The target was the ascorbate-specific PTS system EIIA component from Bacillota.

Target sequence: MIKKEHIKTIESVGSWEEAIWIASEPLLQDQSITEQYVQKMISNVREMGPYIVISNDIAIPHARPEDGVLKTAVALLKLKDRVVFSPEKSVNTILVLAGSSNGSHINILRDISMILSNKENYQKLIDADDVNVLYTILNGKEV

Starting minibinder sequence: MTMEEMAEELKQRNYKNLKDVEYDISLLKVLISALEDFNPDGDYSEEDEKYLKALKDALKVLEKKFKEMEKKEKQ

A model of the two together, with the target as the first chain:
């Protein structure tokens, strides 16, 4: 479940690090996460490679609750122009996950798995560039 | 649908190309990564432990299918 205010669409970014920062801005503004959480998501990718990229369309940055999650939340950034994570990995969609271990993280993971495991919903998600359309897809109405 | 039910569905899919199985593998890996991050000390609830096991079992099945399909495409 994602708030409409946590969904942004922009044309492009200069780097994948910038993409993660921009995608995280709504969560920083509403105090769902700290700046440390964003820094940890970025350092995880630097240390482990782009393990958060699904296929070649979506990145799902995440880190541990103690890295700076204050409230369980999700944010999405849609890019018109893809951003490169590595020579083989680029995305147009960044889906930031901030989960606490208080049980609400399961609801986020269940919702995301239901959307992304459905090929039609996945395709609709990567093709959409309208906030209202993205909001409808992400709130699971097509399960 | 629960993550257990989703994992079971993925194990039973009939894949026609490597790209589709590769997608589902990468989805499983990210879900496992996120679930493990959300429980950093390994203190999984019964529910989290069940989900993690189901996701890992599905990943094993799909990785085997991927290897089998990869072999066929090289023939």
């Amino acid at each position: 479940m994602i708030k409409k205010e946590h969904i942004k669409t922009i044309e492009s970014v200069g780097s994948w690090e910038e993409a993660i920062w921009i995608a995280s801005e709504p969560l920083l503004q509403d105090q769902s996460i700290t700046e440390q959480y964003v820094q940890k998501m970025i350092s995880n990718v630097r240390e482990m490679g782009p393990y958060i990229v699904i296929s070649n369309d979506i990145a799902i940055p995440h880190a541990r609750p103690e890295d700076g999650v204050l409230k369980t939340a999700v944010a999405l950034l849609k890019l018109k122009d893809r951003v490169v994570f590595s020579p083989e990995k680029s995305v147009n969609t960044i889906l930031v996950l901030a989960g606490s271990s208080n049980g609400s993280h399961i609801n986020i993971l269940r919702d995301i798995s239901m959307i992304l495991s459905n090929k039609e919903n996945y395709q609709k998600l990567i093709d959409a560039d309208d906030v209202n359309v993205l909001y409808t897809i992400l709130n699971g109405k097509e399960v | 649908m629960t993550m257990e039910e989703m994992a079971e569905e993925l194990k039973q899919r009939n894949y026609k190309n490597l790209k589709d199985v590769e997608y589902d593998i990468s989805l499983l890996k990210v879900l496992i990564s996120a679930l493990e991050d959300f429980n950093p000390d390994g203190d999984y609830s019964e529910e989290d432990e069940k989900y993690l096991k189901a996701l890992k079992d599905a990943l094993k099945v799909l990785e085997k299918k991927f290897k089998e399909m990869e072999k066929k495409e090289k023939q």

All complexes described here were modeled, and the binding outcomes were predicted from them rather than measured.

## Step 1: M1S/D20E/L35F

M1S/D20E/L35F left predicted affinity about level with the starting design, which remained the template. In helix 2, F35 kept the leucine's contact with target L109 and also reached I106, while E20 preserved the salt bridge to target K119. Binder D37 gained a salt bridge to target R64, and binder F38 reached target L97. Against that, S1 gave up the methionine's contact with target M114, and binder D48 lost its hydrogen bond to target H105. Gains and losses may have canceled.

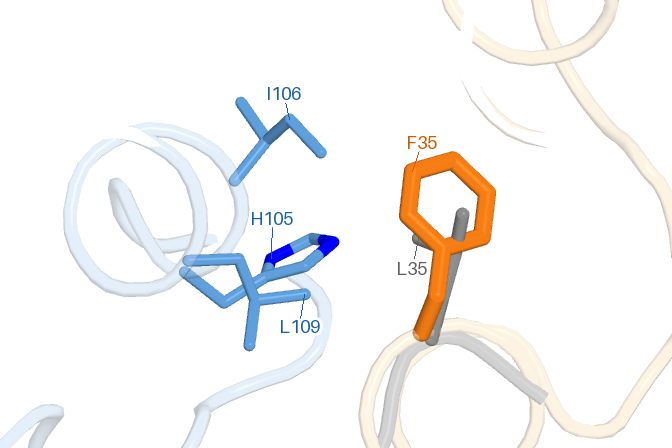
L35F beside target H105, I106 and L109, with the old side chain gray, the new one orange and target residues blue. Dashes in these pictures mark polar contacts in a single prediction; the text follows the consensus of the predictions, so the two can differ.

## Step 2: D24M

D24M was predicted to be binding-neutral and was not kept. The aspartate in helix 2 had no persistent partner on the target, whereas the longer methionine lay against target S117. That added contact made no clear difference in this template.

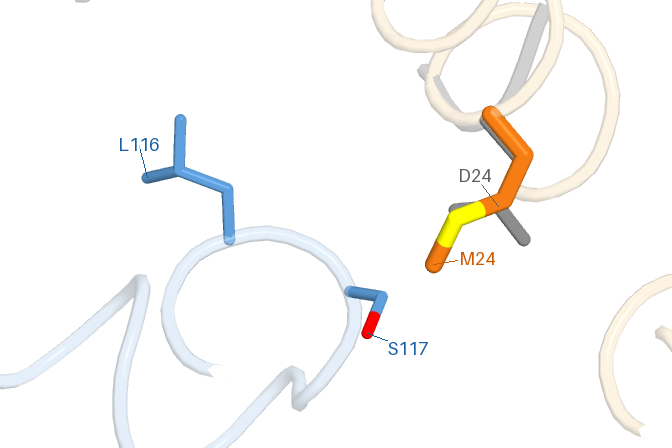
D24M with target L116 and S117.

## Step 3: E73A

The thing to know about E73A is that it left the modeled interaction alone. Position 73, in helix 3, made no lasting contact with the target as either glutamate or alanine. The template was unchanged.

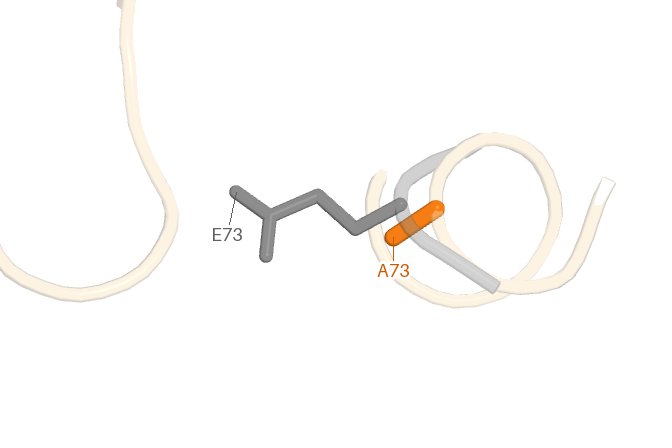
E73A, with no target residue close enough to show.

## Step 4: D20E

Taken alone, D20E was expected to bind about as tightly as the template and was set aside. Either carboxylate formed the salt bridge to target K119, so the flexible lysine apparently accommodated the extra methylene.

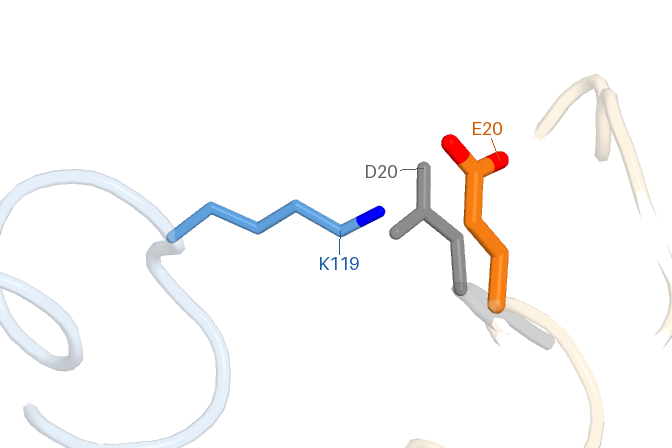
D20E with target K119.

## Step 5: Y23Q/D48E/Y51F

My read on Y23Q/D48E/Y51F was a gain in predicted affinity, and it became the template. In helix 2, Y23 had lain against target I54, S55, L116 and Y122 and hydrogen-bonded to the L116 backbone; the smaller Q23 retained only S55 and Y122. Binder L27 now reached target I54 as binder V30 left it, and binder F38 picked up target L97.

In helix 3, E48 kept the hydrogen bond to target H105, and its longer chain also rested on I106. Binder F51 only grazed target I106, L109 and S113, where the tyrosine had sat against I106. The helices may have settled better without the bulky Y23, or the reach of E48 may have helped, but the mutations could not be credited separately.

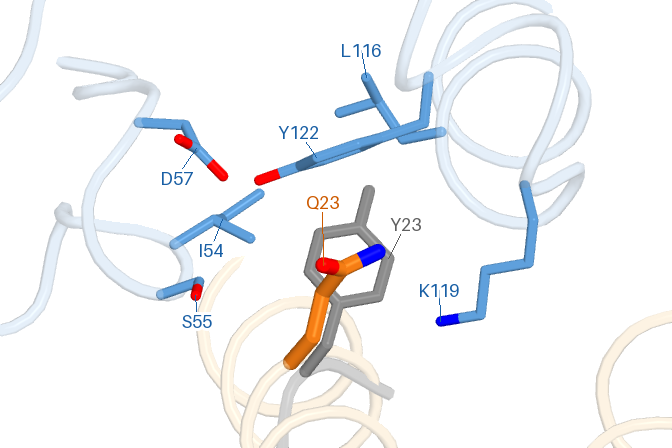
Y23Q with target I54, S55, D57, L116, K119 and Y122.

## Step 6: R13N/D24E/E48S

The R13N/D24E/E48S variant was predicted to bind less strongly and was dropped. In the loop after helix 1, N13 lost the arginine's hydrogen bond to the backbone of target S117, a residue that E24 only brushed. S48 gave up the hydrogen bond to target H105 and kept just a glancing contact with it and I106. Binder V30 regained target I54, but shortening the side chains at 13 and 48 probably cost more.

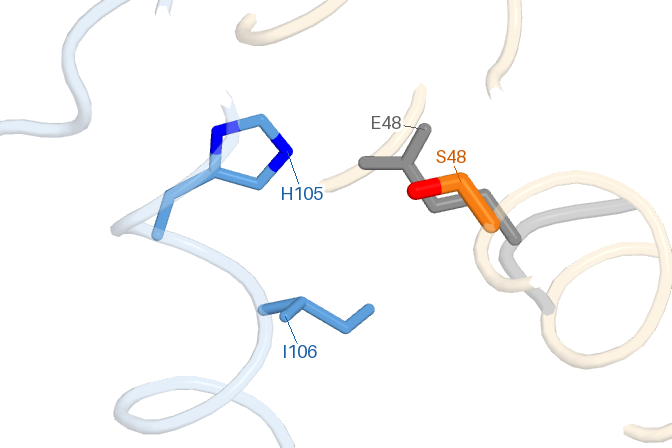
E48S with target H105 and I106.

## Step 7: D20E

D20E on the updated template gave parity in predicted affinity and was not adopted. Here both aspartate and glutamate made only marginal contact with target K119, so the longer chain did not restore the salt bridge. Binder M3 slipped off target I106 without evident cost.

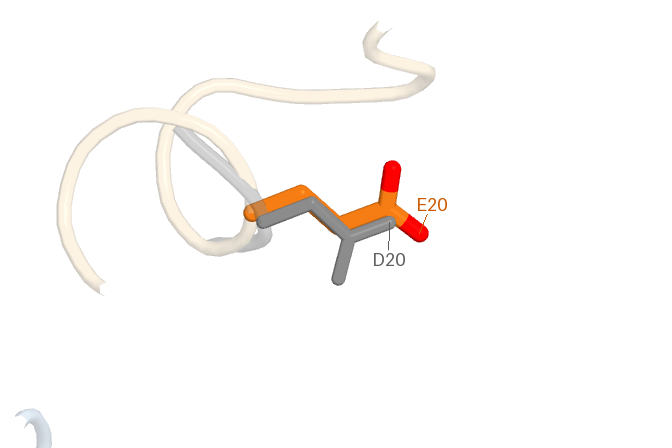
D20E, with no target residue near enough to be drawn.

## Step 8: K19I/L27Y/D37R

K19I/L27Y/D37R was a large loss for predicted binding and was discarded. All three sites lay in helix 2. I19 lost the lysine's faint contact with target S55. Y27 kept the leucine's partners, target I54, L116 and S117, and added contact and a backbone hydrogen bond with S113. R37 stayed against target H62 and A63 but exchanged R64 for M48, and binder V30 returned to target I54.

Putting a positive charge beside target R64 was a plausible cause, as was crowding by the tyrosine, though neither was tested separately.

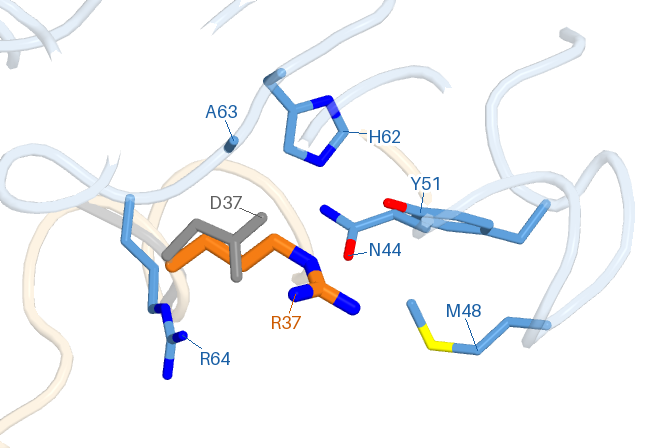
D37R with target N44, M48, Y51, H62, A63 and R64.

## Step 9: M3I/D37N/N39Y

The main point about M3I/D37N/N39Y is that it weakened the modeled interaction, so the template stood. In helix 1, I3 kept target R110 and traded I106 for L109. N37 retained target H62, A63 and R64 and added a hydrogen bond to H62. In the following loop, Y39 hydrogen-bonded to target H105 as the asparagine had, and also leaned against it.

Elsewhere, binder V30 gained target I54, but binder F38 and P40 lost target L97 and P65, respectively. Removing the negative charge near R64, or disturbing the end of helix 2, may have outweighed the additions.

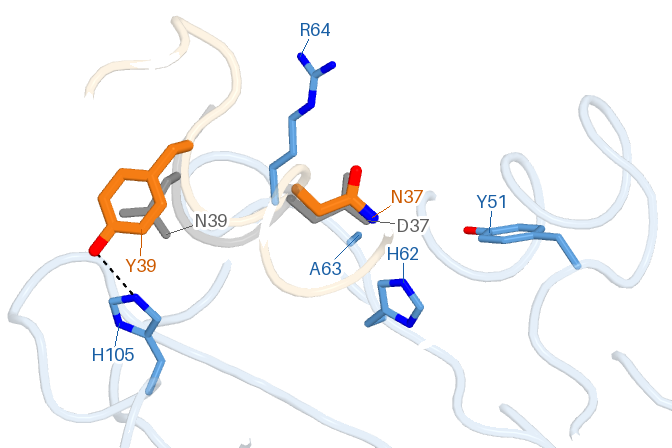
D37N and N39Y with target Y51, H62, A63, R64 and H105.

## Step 10: N14D

By itself, N14D looked likely in the model to bind as tightly as the template, and it was not kept. Neither residue at this loop position engaged the target consistently, so the new charge had no obvious partner.

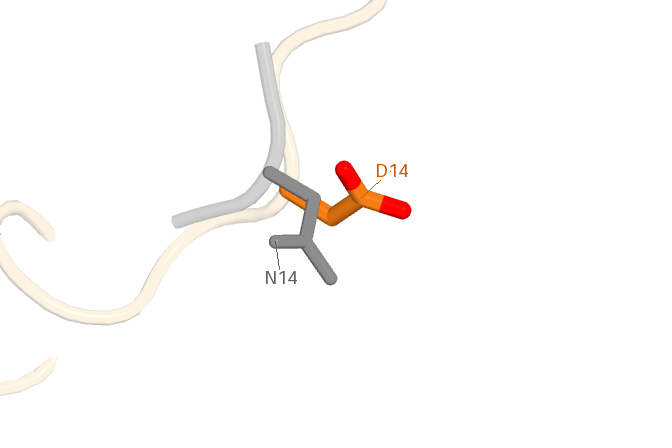
N14D, with no target residue close enough to show.

## Step 11: D24M

My reading of D24M this time was a predicted gain in affinity, and it joined the template. As before, methionine reached target S117 where aspartate had made no stable contact. Now, however, neighboring binder Q23 also gained a hydrogen bond to target Y122, while binder P40 lost contact with target R64.

The same mutation had been neutral in step 2, before Y23Q/D48E/Y51F. Its benefit therefore seemed to depend on context, perhaps because M24 helped position the glutamine.

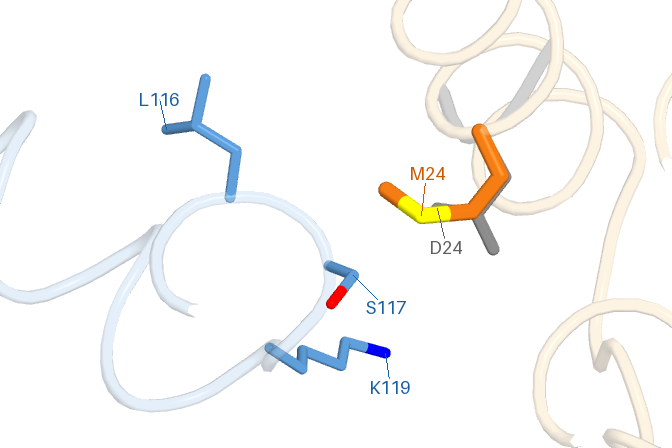
D24M with target L116, S117 and K119.

## Step 12: L27K/A34P/F51W

The L27K/A34P/F51W variant was expected to bind far less strongly and was rejected. K27 kept target I54 and L116, exchanged S117 for Y122 and hydrogen-bonded to the L116 backbone, but brought a charge onto a largely nonpolar patch. P34 touched target H62, L97 and L109 yet lost the alanine's backbone hydrogen bond to H62; proline also tends to distort helices. Binder W51 reached target R110 as well as I106.

Binder Q23 shifted from target Y122 to D57, binder D37 lost target A63, and binder M3 and M6 gained target S113. The lysine and proline were the likeliest culprits.

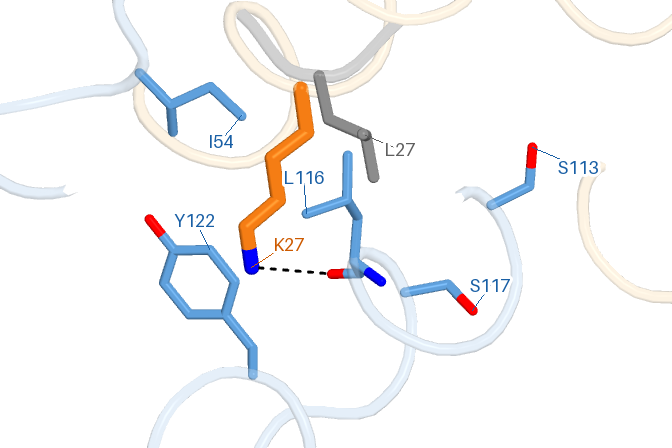
L27K with target I54, S113, L116, S117 and Y122.

## Step 13: M6V

M6V produced no real shift in predicted affinity and was not carried forward. This helix 1 side chain kept target M114 and swapped S117 for S113, while binder P40 recovered target R64. A smaller hydrophobic residue evidently served about as well.

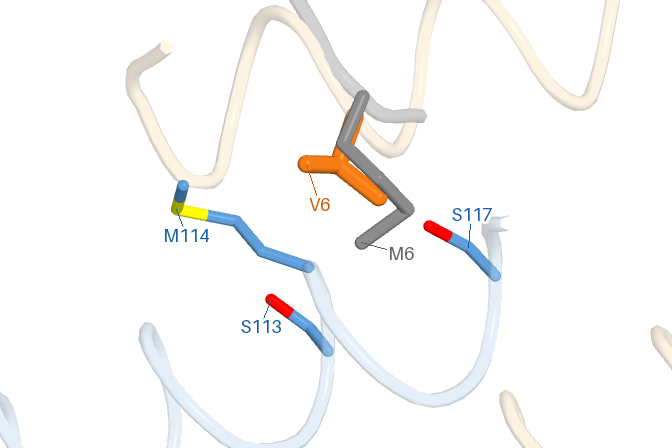
M6V with target S113, M114 and S117.

## Step 14: R13L/L27N/F38S

R13L/L27N/F38S was a severe loss for modeled binding, leaving the template in place. At the end of helix 2, F38 had nestled among target H62, L97, A98, G99, H105 and L109; serine reached only H105. N27 held target L116 and hydrogen-bonded to its backbone but lost I54 and S117. L13 could not replace the arginine's hydrogen bond to the target S117 backbone.

Binder S26 and D37 also lost target I54 and A63, respectively. New contacts from binder V30 to target I54, and binder L31 to target I112 and L116, apparently could not offset the nonpolar surface removed at 27 and 38.

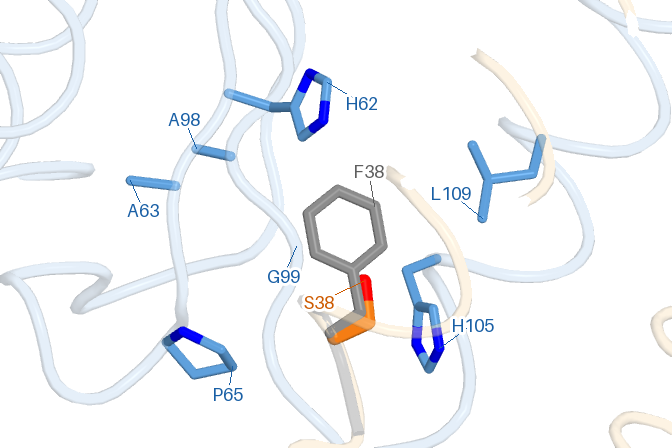
F38S with target H62, A63, P65, A98, G99, H105 and L109.

## Step 15: S45T

What mattered about S45T was that it left the predicted interaction as it was. In the loop before helix 3, neither serine nor threonine held a contact with the target, and the mutation was not kept.

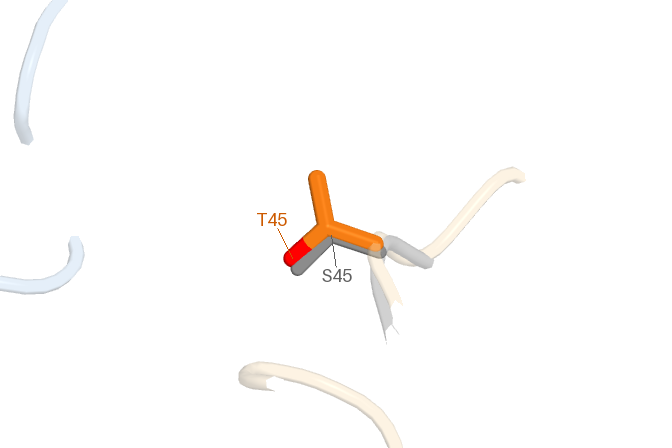
S45T, with no target residue near enough to be drawn.

## Step 16: E73A

On its own, E73A was again predicted to bind about as tightly as the template, which stayed the same. As in step 3, the position lay off the interface with either side chain.

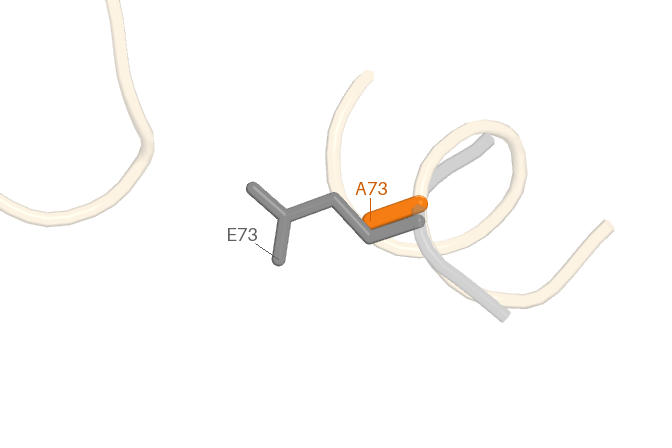
E73A, with no target residue within drawing range.

## Step 17: S26H/L31H/F38V

I read S26H/L31H/F38V as a steep drop in predicted affinity, and it was discarded. H26 touched target I54 just as serine had. H31 kept the leucine's contact with target S113, added L109 and hydrogen-bonded to both backbones. V38 kept only target H105 of the phenylalanine's partners, lying instead against P65 and S101.

Binder A34 lost its backbone hydrogen bond to target H62, and binder Q23 its bond to target Y122; binder V30 replaced L27 against target I54. Together with step 14, this suggested that small residues could not fill the F38 pocket, although the histidines may also have hurt.

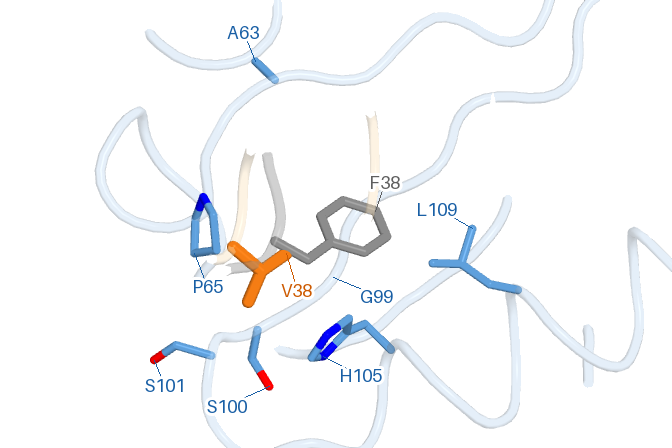
F38V with target A63, P65, G99, S100, S101, H105 and L109.

## Step 18: E22L/Q23L/E48P

The E22L/Q23L/E48P variant was computed to bind less strongly and was not kept. In helix 2, L22 lost a slight contact with target K89, and L23 still touched target Y122 but could not make the glutamine's hydrogen bonds to it and S55. P48 retained target I106 without the hydrogen bond to H105. Binder P40 also left target P65 and E66.

Binder S26 gained a hydrogen bond to the target S55 backbone, and binder V30 and N39 gained contacts with target I54 and H105, respectively. The lost polar interactions, and perhaps proline's effect on helix 3, probably counted for more.

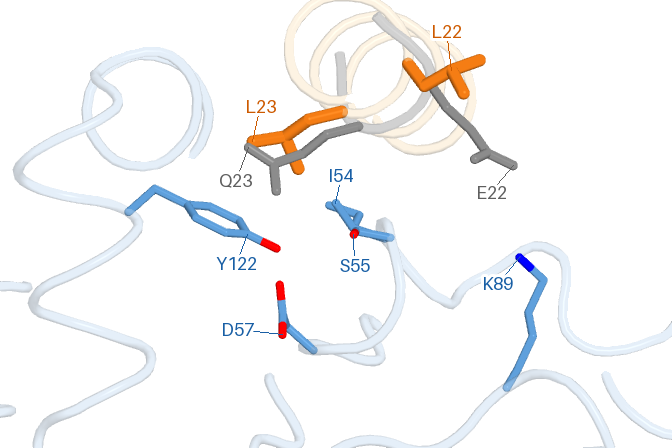
Q23L and E22L with target I54, S55, D57, K89 and Y122.

## The final design and the target's preferences

The best design came from step 11. It carried Y23Q/D24M/D48E/Y51F and was predicted to bind better than the start, with a confidently modeled interface.

Final sequence: MTMEEMAEELKQRNYKNLKDVEQMISLLKVLISALEDFNPDGDYSEEEEKFLKALKDALKVLEKKFKEMEKKEKQ

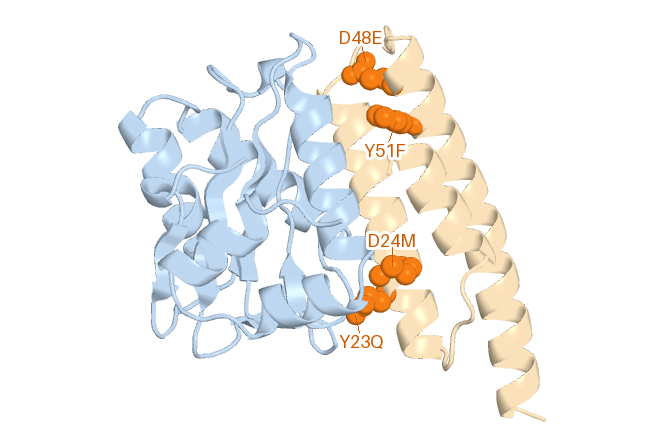
The final complex, with the target pale blue, the binder pale orange and side chains that differ from the start as orange spheres.

The predictions favored a binder whose helix 2 presented a largely nonpolar face: leucine at 27 against target I54, L116 and S117, phenylalanine at 38 in the pocket around target L97, H105 and L109, and alanine at 34 with its backbone bonded to target H62. Binder V30, L31 and L35 completed that face.

Around it, they favored binder R13 reaching the target S117 backbone, Q23 bonding to target S55 and Y122, an acid at 37 beside target R64, and E48 spanning target H105 and I106. Binder F51 also rested on target I106, and methionine at 24 helped once the step 5 mutations were present. Binder position 20 accepted either acid and position 6 a valine, while the changes at 14, 45 and 73 made little difference.

The predictions disfavored designs that shrank F38, replaced L27 with a polar or bulky residue, removed the charge of D37, stripped hydrogen-bonding groups from 13, 23 or 48, or put proline in a helix. These warnings were inferred from combined mutations, so no single substitution was shown to be responsible. Several of those variants added hydrogen bonds and still fared worse, suggesting that a well-fitting nonpolar core mattered more than extra contacts.